A lysine, long and positively charged, stands out among the threonines and hydrophobic residues of a loop-rich site on a bacterial DUF2190 family protein. That protein is our target, and the binder is an antibody Fv.

Target sequence: MANLTASRPDQQKDGILLDVDLAPATKVFSGSIVSTNAAGFAKKGADVAGEKFAGVAMETADSNIAAQSYVRVWREGSFSFPIVGATQAAVGKPVYAVDDNVVGLTTTNLVLVGTVVKFVSATEVRVKI

Starting design: VH: QVQLQESGPGLVKPSETLSLTCTVSGFSISDYDWHWVRQAPGKGLEWLGVIFKDGYTDYNTPFTSRLTISVDTSKNQFSLKLSSVTAADTAVYYCARADRNSFDHWGQGTLVTVSS VL: EIVLTQSPDFQSVTPKEKVTITCRASQSVYKYLHWYQQKPDQSPKLLIKHISELESGIPSRFSGSGSGTDFTLTINSLEAEDAATYYCQQSIAEYSTFGQGTKLEIK

Predicted complex (target, then binder):
């Protein structure tokens, strides 16, 4: 019998921030694109098969430092990212990780970051994650 | 085995619309992104545009007012229409499949001549 | 617009020699640079994707290298069948562009 027989004590979390366990020997910089590898550990964002966008790093974290086994990421909001060759027509289009800094507009890149909400320049867009 | 085959009229009069169809076999057209590329005689490759698997299209800037790319999933085909053609549009036209943005499969190409 | 400039435009080459073709981008294309071979009266054929990933079925004498804005296609020990025109292609932008081509002929 697997049904609950009493109330479950748990606290609602709003989901805007999430702590994600870092992969071994991993450093992630504040403001960077963070992804999870196939095992579910946070690492620098990259265009890699089997990886998923985790969020934007709230602060720098380095798993070589004993007290820093997690990175806190934003799960919601809009952020500016470097891009190559954007135009105003980019607004509304999905963007994907090129690396932990740069996004690209190609729909066949592997790690979806979010949607362009503002064209800033040919080299900068604002993205809703 | 994947095959792409272009078809359409080989001769088009100036000011008319060039219309080509690419027939895809071996894969469902809805699973990939599909491109048109052309090559004027003796010249290099020129990218024309794409239809993505989600239905969005992107066109090379000089062609945005004249080019339409569309898909017919029931026939496993995608097509190109280029309006108001001139002699400068004479070329071999290729359809191509993209996988992670490189073109891993190409049709044989079809020469379209624009002549008055 | 991202412009790809190949060098040389044309090269007459001897079988068994090493051949190097370059592609320079007007701005960084990161890893999104691909190489194609086109023999006379044939469709282009993908050789190398993402700078250095050899496409299945392509001979190991072909290799690619480079980063950012400067890329190289290398043919180690050229064979007669390698006489063709070679193109680089970028896929980082909304649009795609090709280099102007490098034609290799056998001496």
């Amino acid at each position: 019998m697997a049904n609950l027989t009493a109330s479950r004590p748990d606290q609602q979390k709003d989901g805007i921030l999430l702590d994600v366990d870092l992969a071994p020997a991993t450093k992630v910089f504040s403001g960077s694109i963070v992804s999870t590898n196939a095992a579910g550990f946070a690492k620098k964002g990259a265009d890699v098969a089997g990886e998923k966008f985790a969020g934007v790093a709230m602060e720098t974290a380095d798993s070589n430092i004993a007290a820093q086994s997690y990175v806190r990421v934003w799960r919601e909001g809009s952020f500016s990212f470097p891009i190559v060759g954007a135009t105003q027509a980019a607004v509304g289009k999905p963007v994907y990780a090129v690396d932990d800094n740069v996004v690209g507009l190609t729909t066949t890149n592997l790690v979806l970051v979010g949607t362009v909400v503002k064209f800033v320049s040919a080299t900068e867009v604002r993205v809703k994650i | 085995q994947v095959q792409l085959q272009e078809s359409g009229p080989g001769l088009v009069k100036p000011s008319e619309t060039l219309s080509l169809t690419c027939t895809v076999s071996g894969f469902s057209i809805s699973d990939y992104d599909w491109h048109w590329v052309r090559q004027a005689p003796g010249k290099g490759l020129e990218w024309l545009g794409v239809i993505f698997k989600d239905g969005y299209t992107d066109y090379n800037t000089p062609f945005t007012s004249r080019l339409t790319i569309s898909v017919d999933t029931s026939k496993n085909q995608f097509s190109l229409k280029l309006s108001s053609v001139t002699a400068a549009d004479t070329a071999v036209y290729y359809c191509a499949r993209a996988d992670r943005n490189s073109f891993d499969h190409w049709g044989q190409g079809t020469l379209v001549t624009v002549s008055s | 617009e991202i412009v790809l400039t190949q060098s040389p435009d044309f090269q007459s080459v001897t079988p068994k020699e090493k051949v190097t073709i370059t592609c320079r981008a007007s701005q960084s294309v990161y890893k999104y640079l691909h190489w194609y071979q086109q023999k006379p009266d044939q469709s282009p054929k993908l050789l190398i994707k993402h700078i250095s990933e050899l496409e299945s079925g392509i001979p190991s004498r072909f290799s690619g290298s480079g980063s950012g804005t400067d890329f190289t296609l290398t043919i180690n020990s050229l064979e007669a069948e390698d006489a063709a025109t070679y193109y680089c292609q970028q896929s980082i932008a909304e649009y795609s562009t090709f280099g102007q081509g490098t034609k290799l002929e056998i001496k």

All structures and binding changes here are computed predictions, and none is a laboratory measurement. HC and LC mark the binder's heavy and light chains, numbered sequentially rather than by an antibody scheme. Each design is made from the template, meaning the best design so far.

## HC D33T

HC D33 lies in CDR-H1, and its contacts are unknown because the starting design has no reliable placement on the target. How should HC D33T rank against the template in predicted binding?

Below it, so the aspartate stays. Threonine removes a negative charge, but this design cannot be placed reliably either, and no contact explains the result.

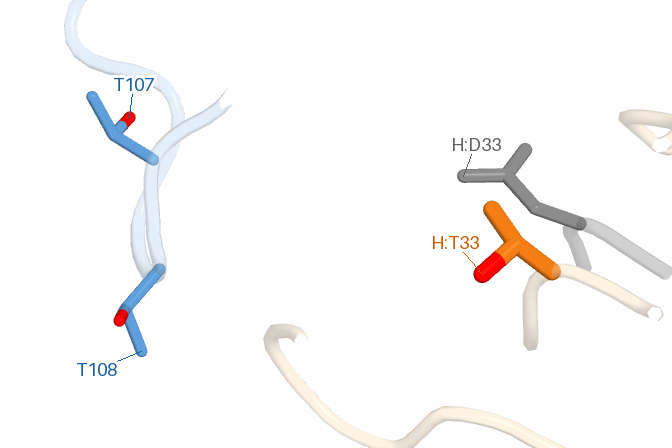
HC D33T is shown with target T107 and T108, with the old side chain gray, the new one orange and target residues blue. Only one of the repeated predictions is pictured each time, with dashes for its possible hydrogen bonds; the discussion ignores those that don't recur across predictions.

## LC Y32T

LC Y32, in CDR-L1, likewise has no known partners. Does LC Y32T push the modelled affinity up or down?

Down, in the prediction, and the tyrosine is kept. Losing a broad aromatic ring may cost packing surface, though with the placement still uncertain this is only a guess.

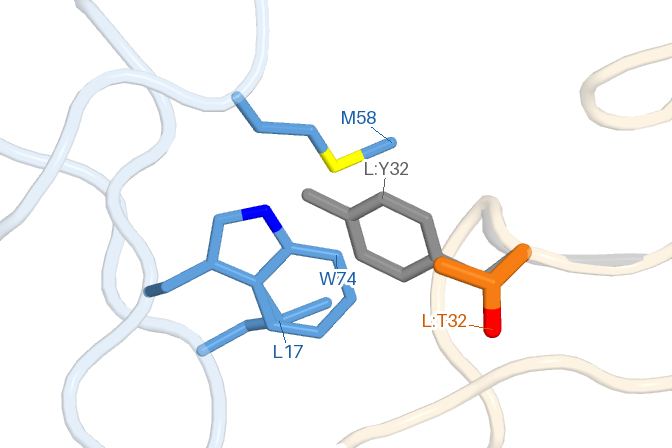
LC Y32T is shown with target L17, M58 and W74, the old binder laid onto the new pose.

## LC I92F

LC I92 sits in CDR-L3, its contacts also unresolved. Could LC I92F give the binder a tighter predicted hold?

No, a looser hold is expected, and the template stands. The replacement is hydrophobic too, but larger and flatter. Without a trustworthy pose, we cannot tell why it fares worse.

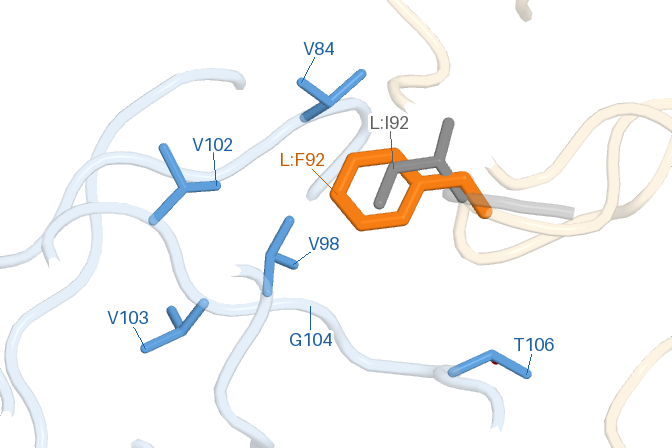
LC I92F is shown with target V84, V98, V102, V103, G104 and T106.

## HC D54L + LC S91A

Neither HC D54 in CDR-H2 nor LC S91 in CDR-L3 has contacts we can assign. What is HC D54L + LC S91A likely to do to binding?

It is predicted to enhance it, and both replacements enter the template. The binder now has a credible pose, in which HC L54 just grazes target P94 and LC A91 scarcely reaches target T106. Such faint contacts explain little. Shedding a charge or a hydroxyl may help the loops settle, but neither replacement can be credited separately.

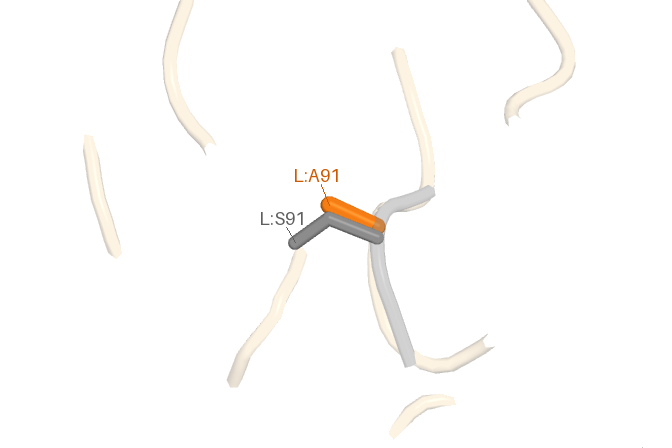
LC S91A is shown, with no target residue near enough to draw.

## HC F52H

HC F52, in CDR-H2, rests against target T106. Would you expect HC F52H to damage binding?

It doesn't: predicted binding improves, and the histidine is carried forward. Its ring lies against target T107 instead. A smaller, more polar ring plausibly suits this run of threonines, whose side chains each offer a hydroxyl as well as a methyl group.

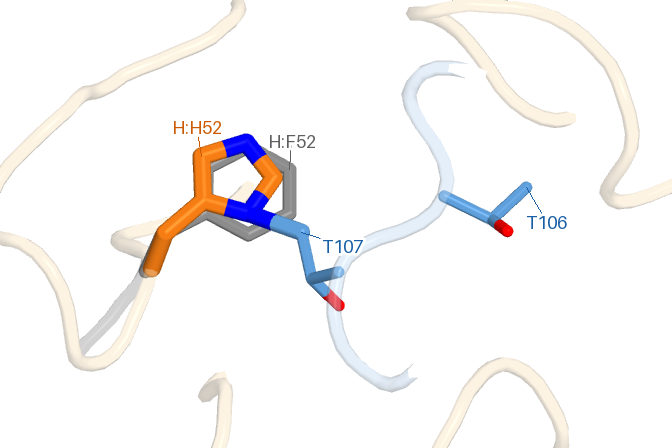
HC F52H is shown with target T106 and T107.

## HC R100K

HC R100, in CDR-H3, forms a salt bridge with target D47 and leans on target T108 and L110. Is HC R100K expected to keep, gain or lose binding?

It is expected to keep about the same binding, so the template retains arginine. Lysine touches only target T108. Elsewhere, LC H50 gains a hydrogen bond and packing with that threonine, and LC Y95 meets target G85. The gains may roughly offset the losses.

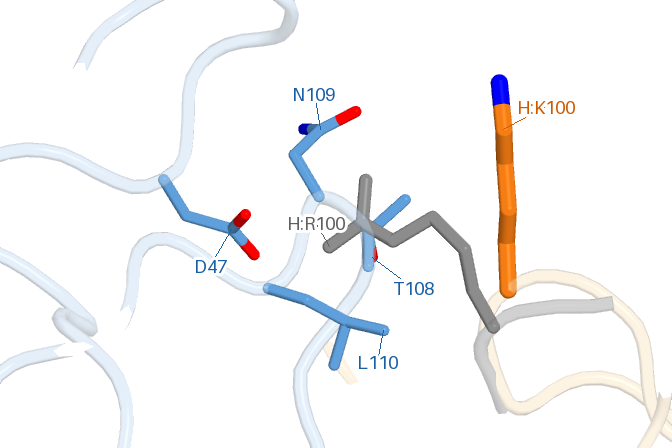
HC R100K is shown with target D47, T108, N109 and L110.

## LC E94Q

LC E94, in CDR-L3, hydrogen-bonds to the backbone and side chain of target T87, rests against target A90 and L105, and makes a salt bridge with target K93. Where should LC E94Q rank in predicted binding?

Above the template, which it replaces. Glutamine gives up the salt bridge, keeps the other contacts and adds a backbone-to-backbone hydrogen bond with target G85. HC T57 also gains a backbone hydrogen bond to target K93. A neutral amide of similar shape seems to let the loop seat better, and the charge may be dispensable because HC D58 also pairs with that lysine.

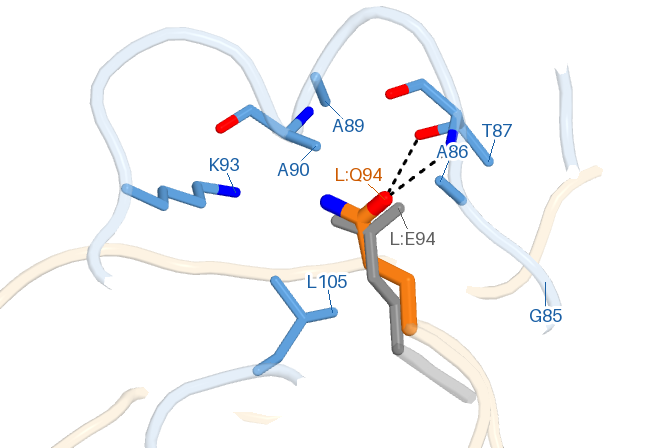
LC E94Q is shown with target G85, A86, T87, A89, A90, K93 and L105.

## LC A93D

Next door in CDR-L3, LC A93 nestles against target G85. Which way does LC A93D move the computed affinity?

Sharply down, in the prediction, so alanine stays. Aspartate only brushes target V84 and G85. LC Q94 loses its hydrogen bonds to the backbone of target G85 and T87, and HC T57 loses its bond to target K93, although HC N101 gains one to target T108. A larger, charged group probably cannot lie so close to the glycine and dislodges its neighbours.

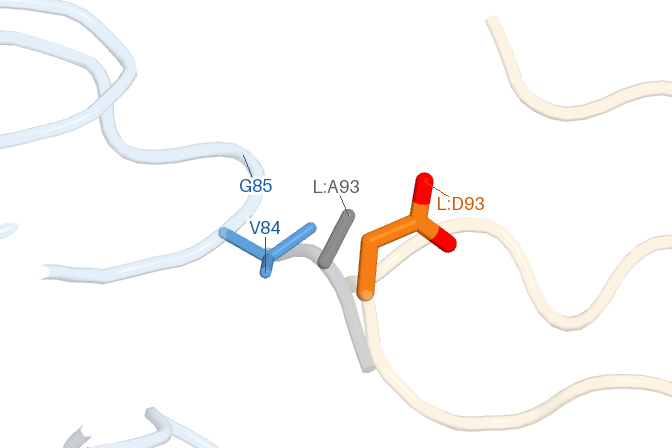
LC A93D is shown with target V84 and G85.

## HC D58E

HC D58, in CDR-H2, makes a salt bridge with target K93. Could HC D58E tighten the modelled hold?

No, the predicted hold is looser, and aspartate remains. Glutamate keeps the bridge and adds packing against the lysine, while LC I2 loses touch with target V84. Accommodating the extra methylene may shift the binder at a cost elsewhere.

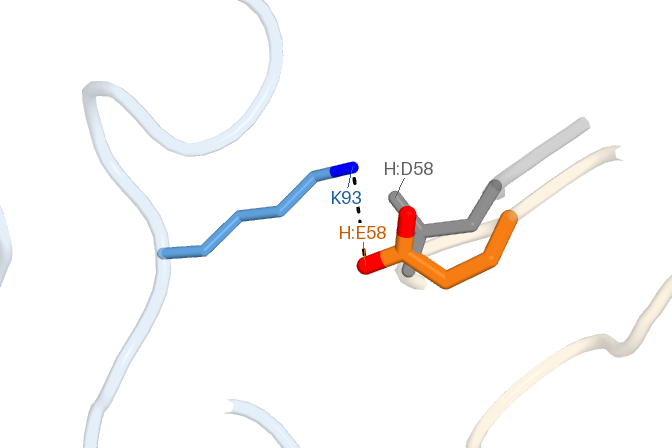
HC D58E is shown with target K93.

## HC N101H

HC N101, in CDR-H3, hydrogen-bonds to the backbone of target T107. What is the likely effect of HC N101H?

It is predicted to diminish binding and is set aside. Histidine lies against target T108 and hydrogen-bonds to it, but the backbone bond is gone. The compact amide may fit this loop better than a ring does.

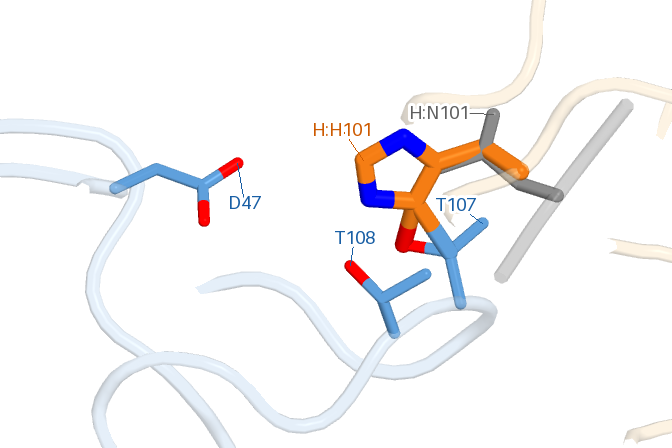
HC N101H is shown with target D47, T107 and T108.

## HC H52E

HC H52, in CDR-H2, sits against target T107. Should we expect HC H52E to harm binding?

Yes, predicted binding suffers, so histidine stays. Glutamate finds no lasting partner on the target. HC Y56 gains a hydrogen bond to the backbone of target G92, but HC R100 loses its bridge to target D47 and LC I2 parts from target V84. Since histidine outranks both phenylalanine and glutamate, the position seems to prefer a ring with some polarity.

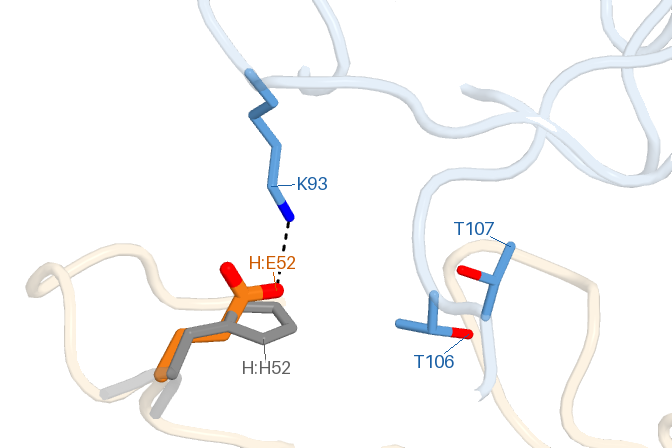
HC H52E is shown with target K93, T106 and T107.

## HC R100K with LC Q94 present

In the current template, HC R100 bridges to target D47 and touches target L110. Is HC R100K expected to keep, gain or lose binding in this setting?

It is expected to gain, and lysine joins the template. It lies against target T108 and gives up both of arginine's contacts, a trade that does not itself explain the improvement. The template differs from the earlier test only by LC E94Q, which suggests that one chain can alter the value of a replacement in the other.

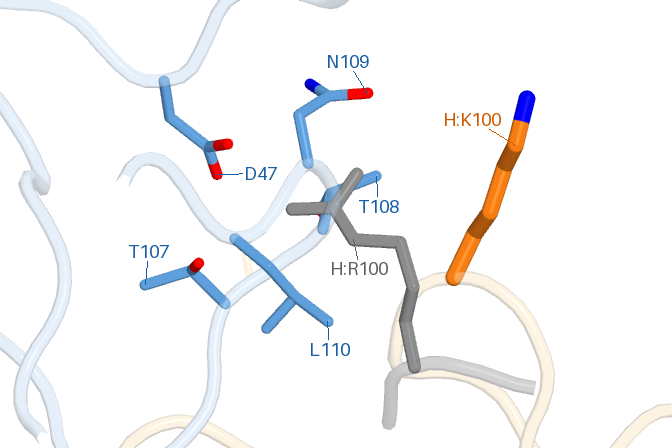
HC R100K is shown with target D47, T107, T108, N109 and L110.

## HC D58R

HC D58 still pairs its charge with target K93. How should HC D58R compare with the template in predicted binding?

It falls far below, and aspartate is retained. The binder can no longer be placed with confidence. Arginine probably repels the lysine, and since glutamate also falls short, both negative charge and short reach appear to matter.

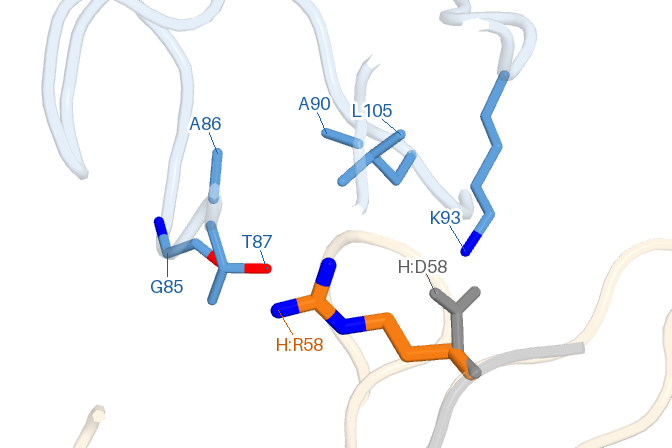
HC D58R, laid onto the earlier design's pose, is shown with target G85, A86, T87, A90, K93 and L105.

## LC Y30W

LC Y30, in CDR-L1, covers target V84, V98 and V102. Does LC Y30W raise or lower the modelled affinity?

Predicted affinity falls, so tyrosine stays. Tryptophan covers the same valines and adds a hydrogen bond to target D99, but HC N101 loses its packing against target T107. The bulkier ring may nudge the binder enough to outweigh its local gain.

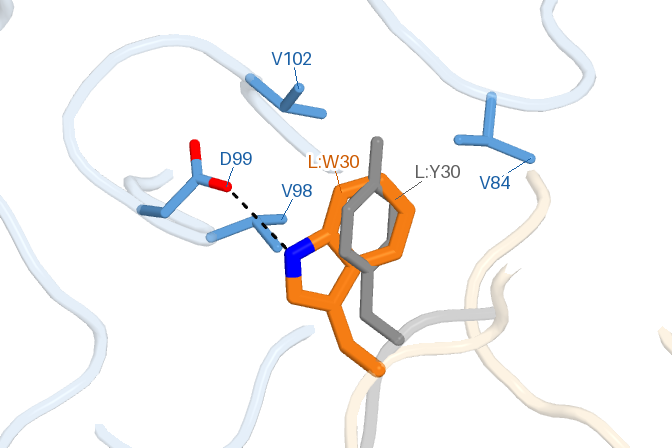
LC Y30W is shown with target V84, V98, D99 and V102.

## What the predictions favor

The best design carries HC F52H + HC D54L + HC R100K + LC S91A + LC E94Q. Its predicted binding is far better than the start's, and its interface is modelled with confidence.

Its sequence: VH: QVQLQESGPGLVKPSETLSLTCTVSGFSISDYDWHWVRQAPGKGLEWLGVIHKLGYTDYNTPFTSRLTISVDTSKNQFSLKLSSVTAADTAVYYCARADKNSFDHWGQGTLVTVSS VL: EIVLTQSPDFQSVTPKEKVTITCRASQSVYKYLHWYQQKPDQSPKLLIKHISELESGIPSRFSGSGSGTDFTLTINSLEAEDAATYYCQQAIAQYSTFGQGTKLEIK

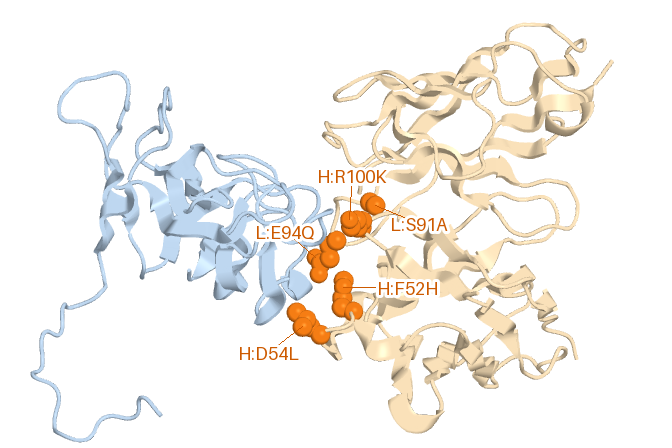
The whole final complex is shown with the target pale blue, the binder pale orange and side chains that differ from the start as orange spheres.

Along the target loop from V84 to T87, the predictions favor a close-fitting CDR-L3: aliphatic LC I92, small LC A93, and a neutral amide at LC Q94, which joins LC Y95 in hydrogen-bonding to target T87. In CDR-L1, they favor tyrosine both at LC Y30, over the target's valines, and at LC Y32, which hydrogen-bonds to target D47 beside a salt bridge from LC K31.

Target K93 is best met by the short acid HC D58, supported by packing from HC Y56 and a backbone hydrogen bond from HC T57. Around target T107 and T108, the preferred side chains are polar ones that also pack: HC H52, HC N101 and, with LC Q94 present, HC K100. LC H50 adds a hydrogen bond there.

The predictions argue against positive charge or extra length at HC 58, acids at LC 93 or HC 52, threonine at HC 33 or LC 32, and bulkier rings at LC 30, LC 92 or HC 101. A new local contact seems worth having only if the rest of the interface stays seated.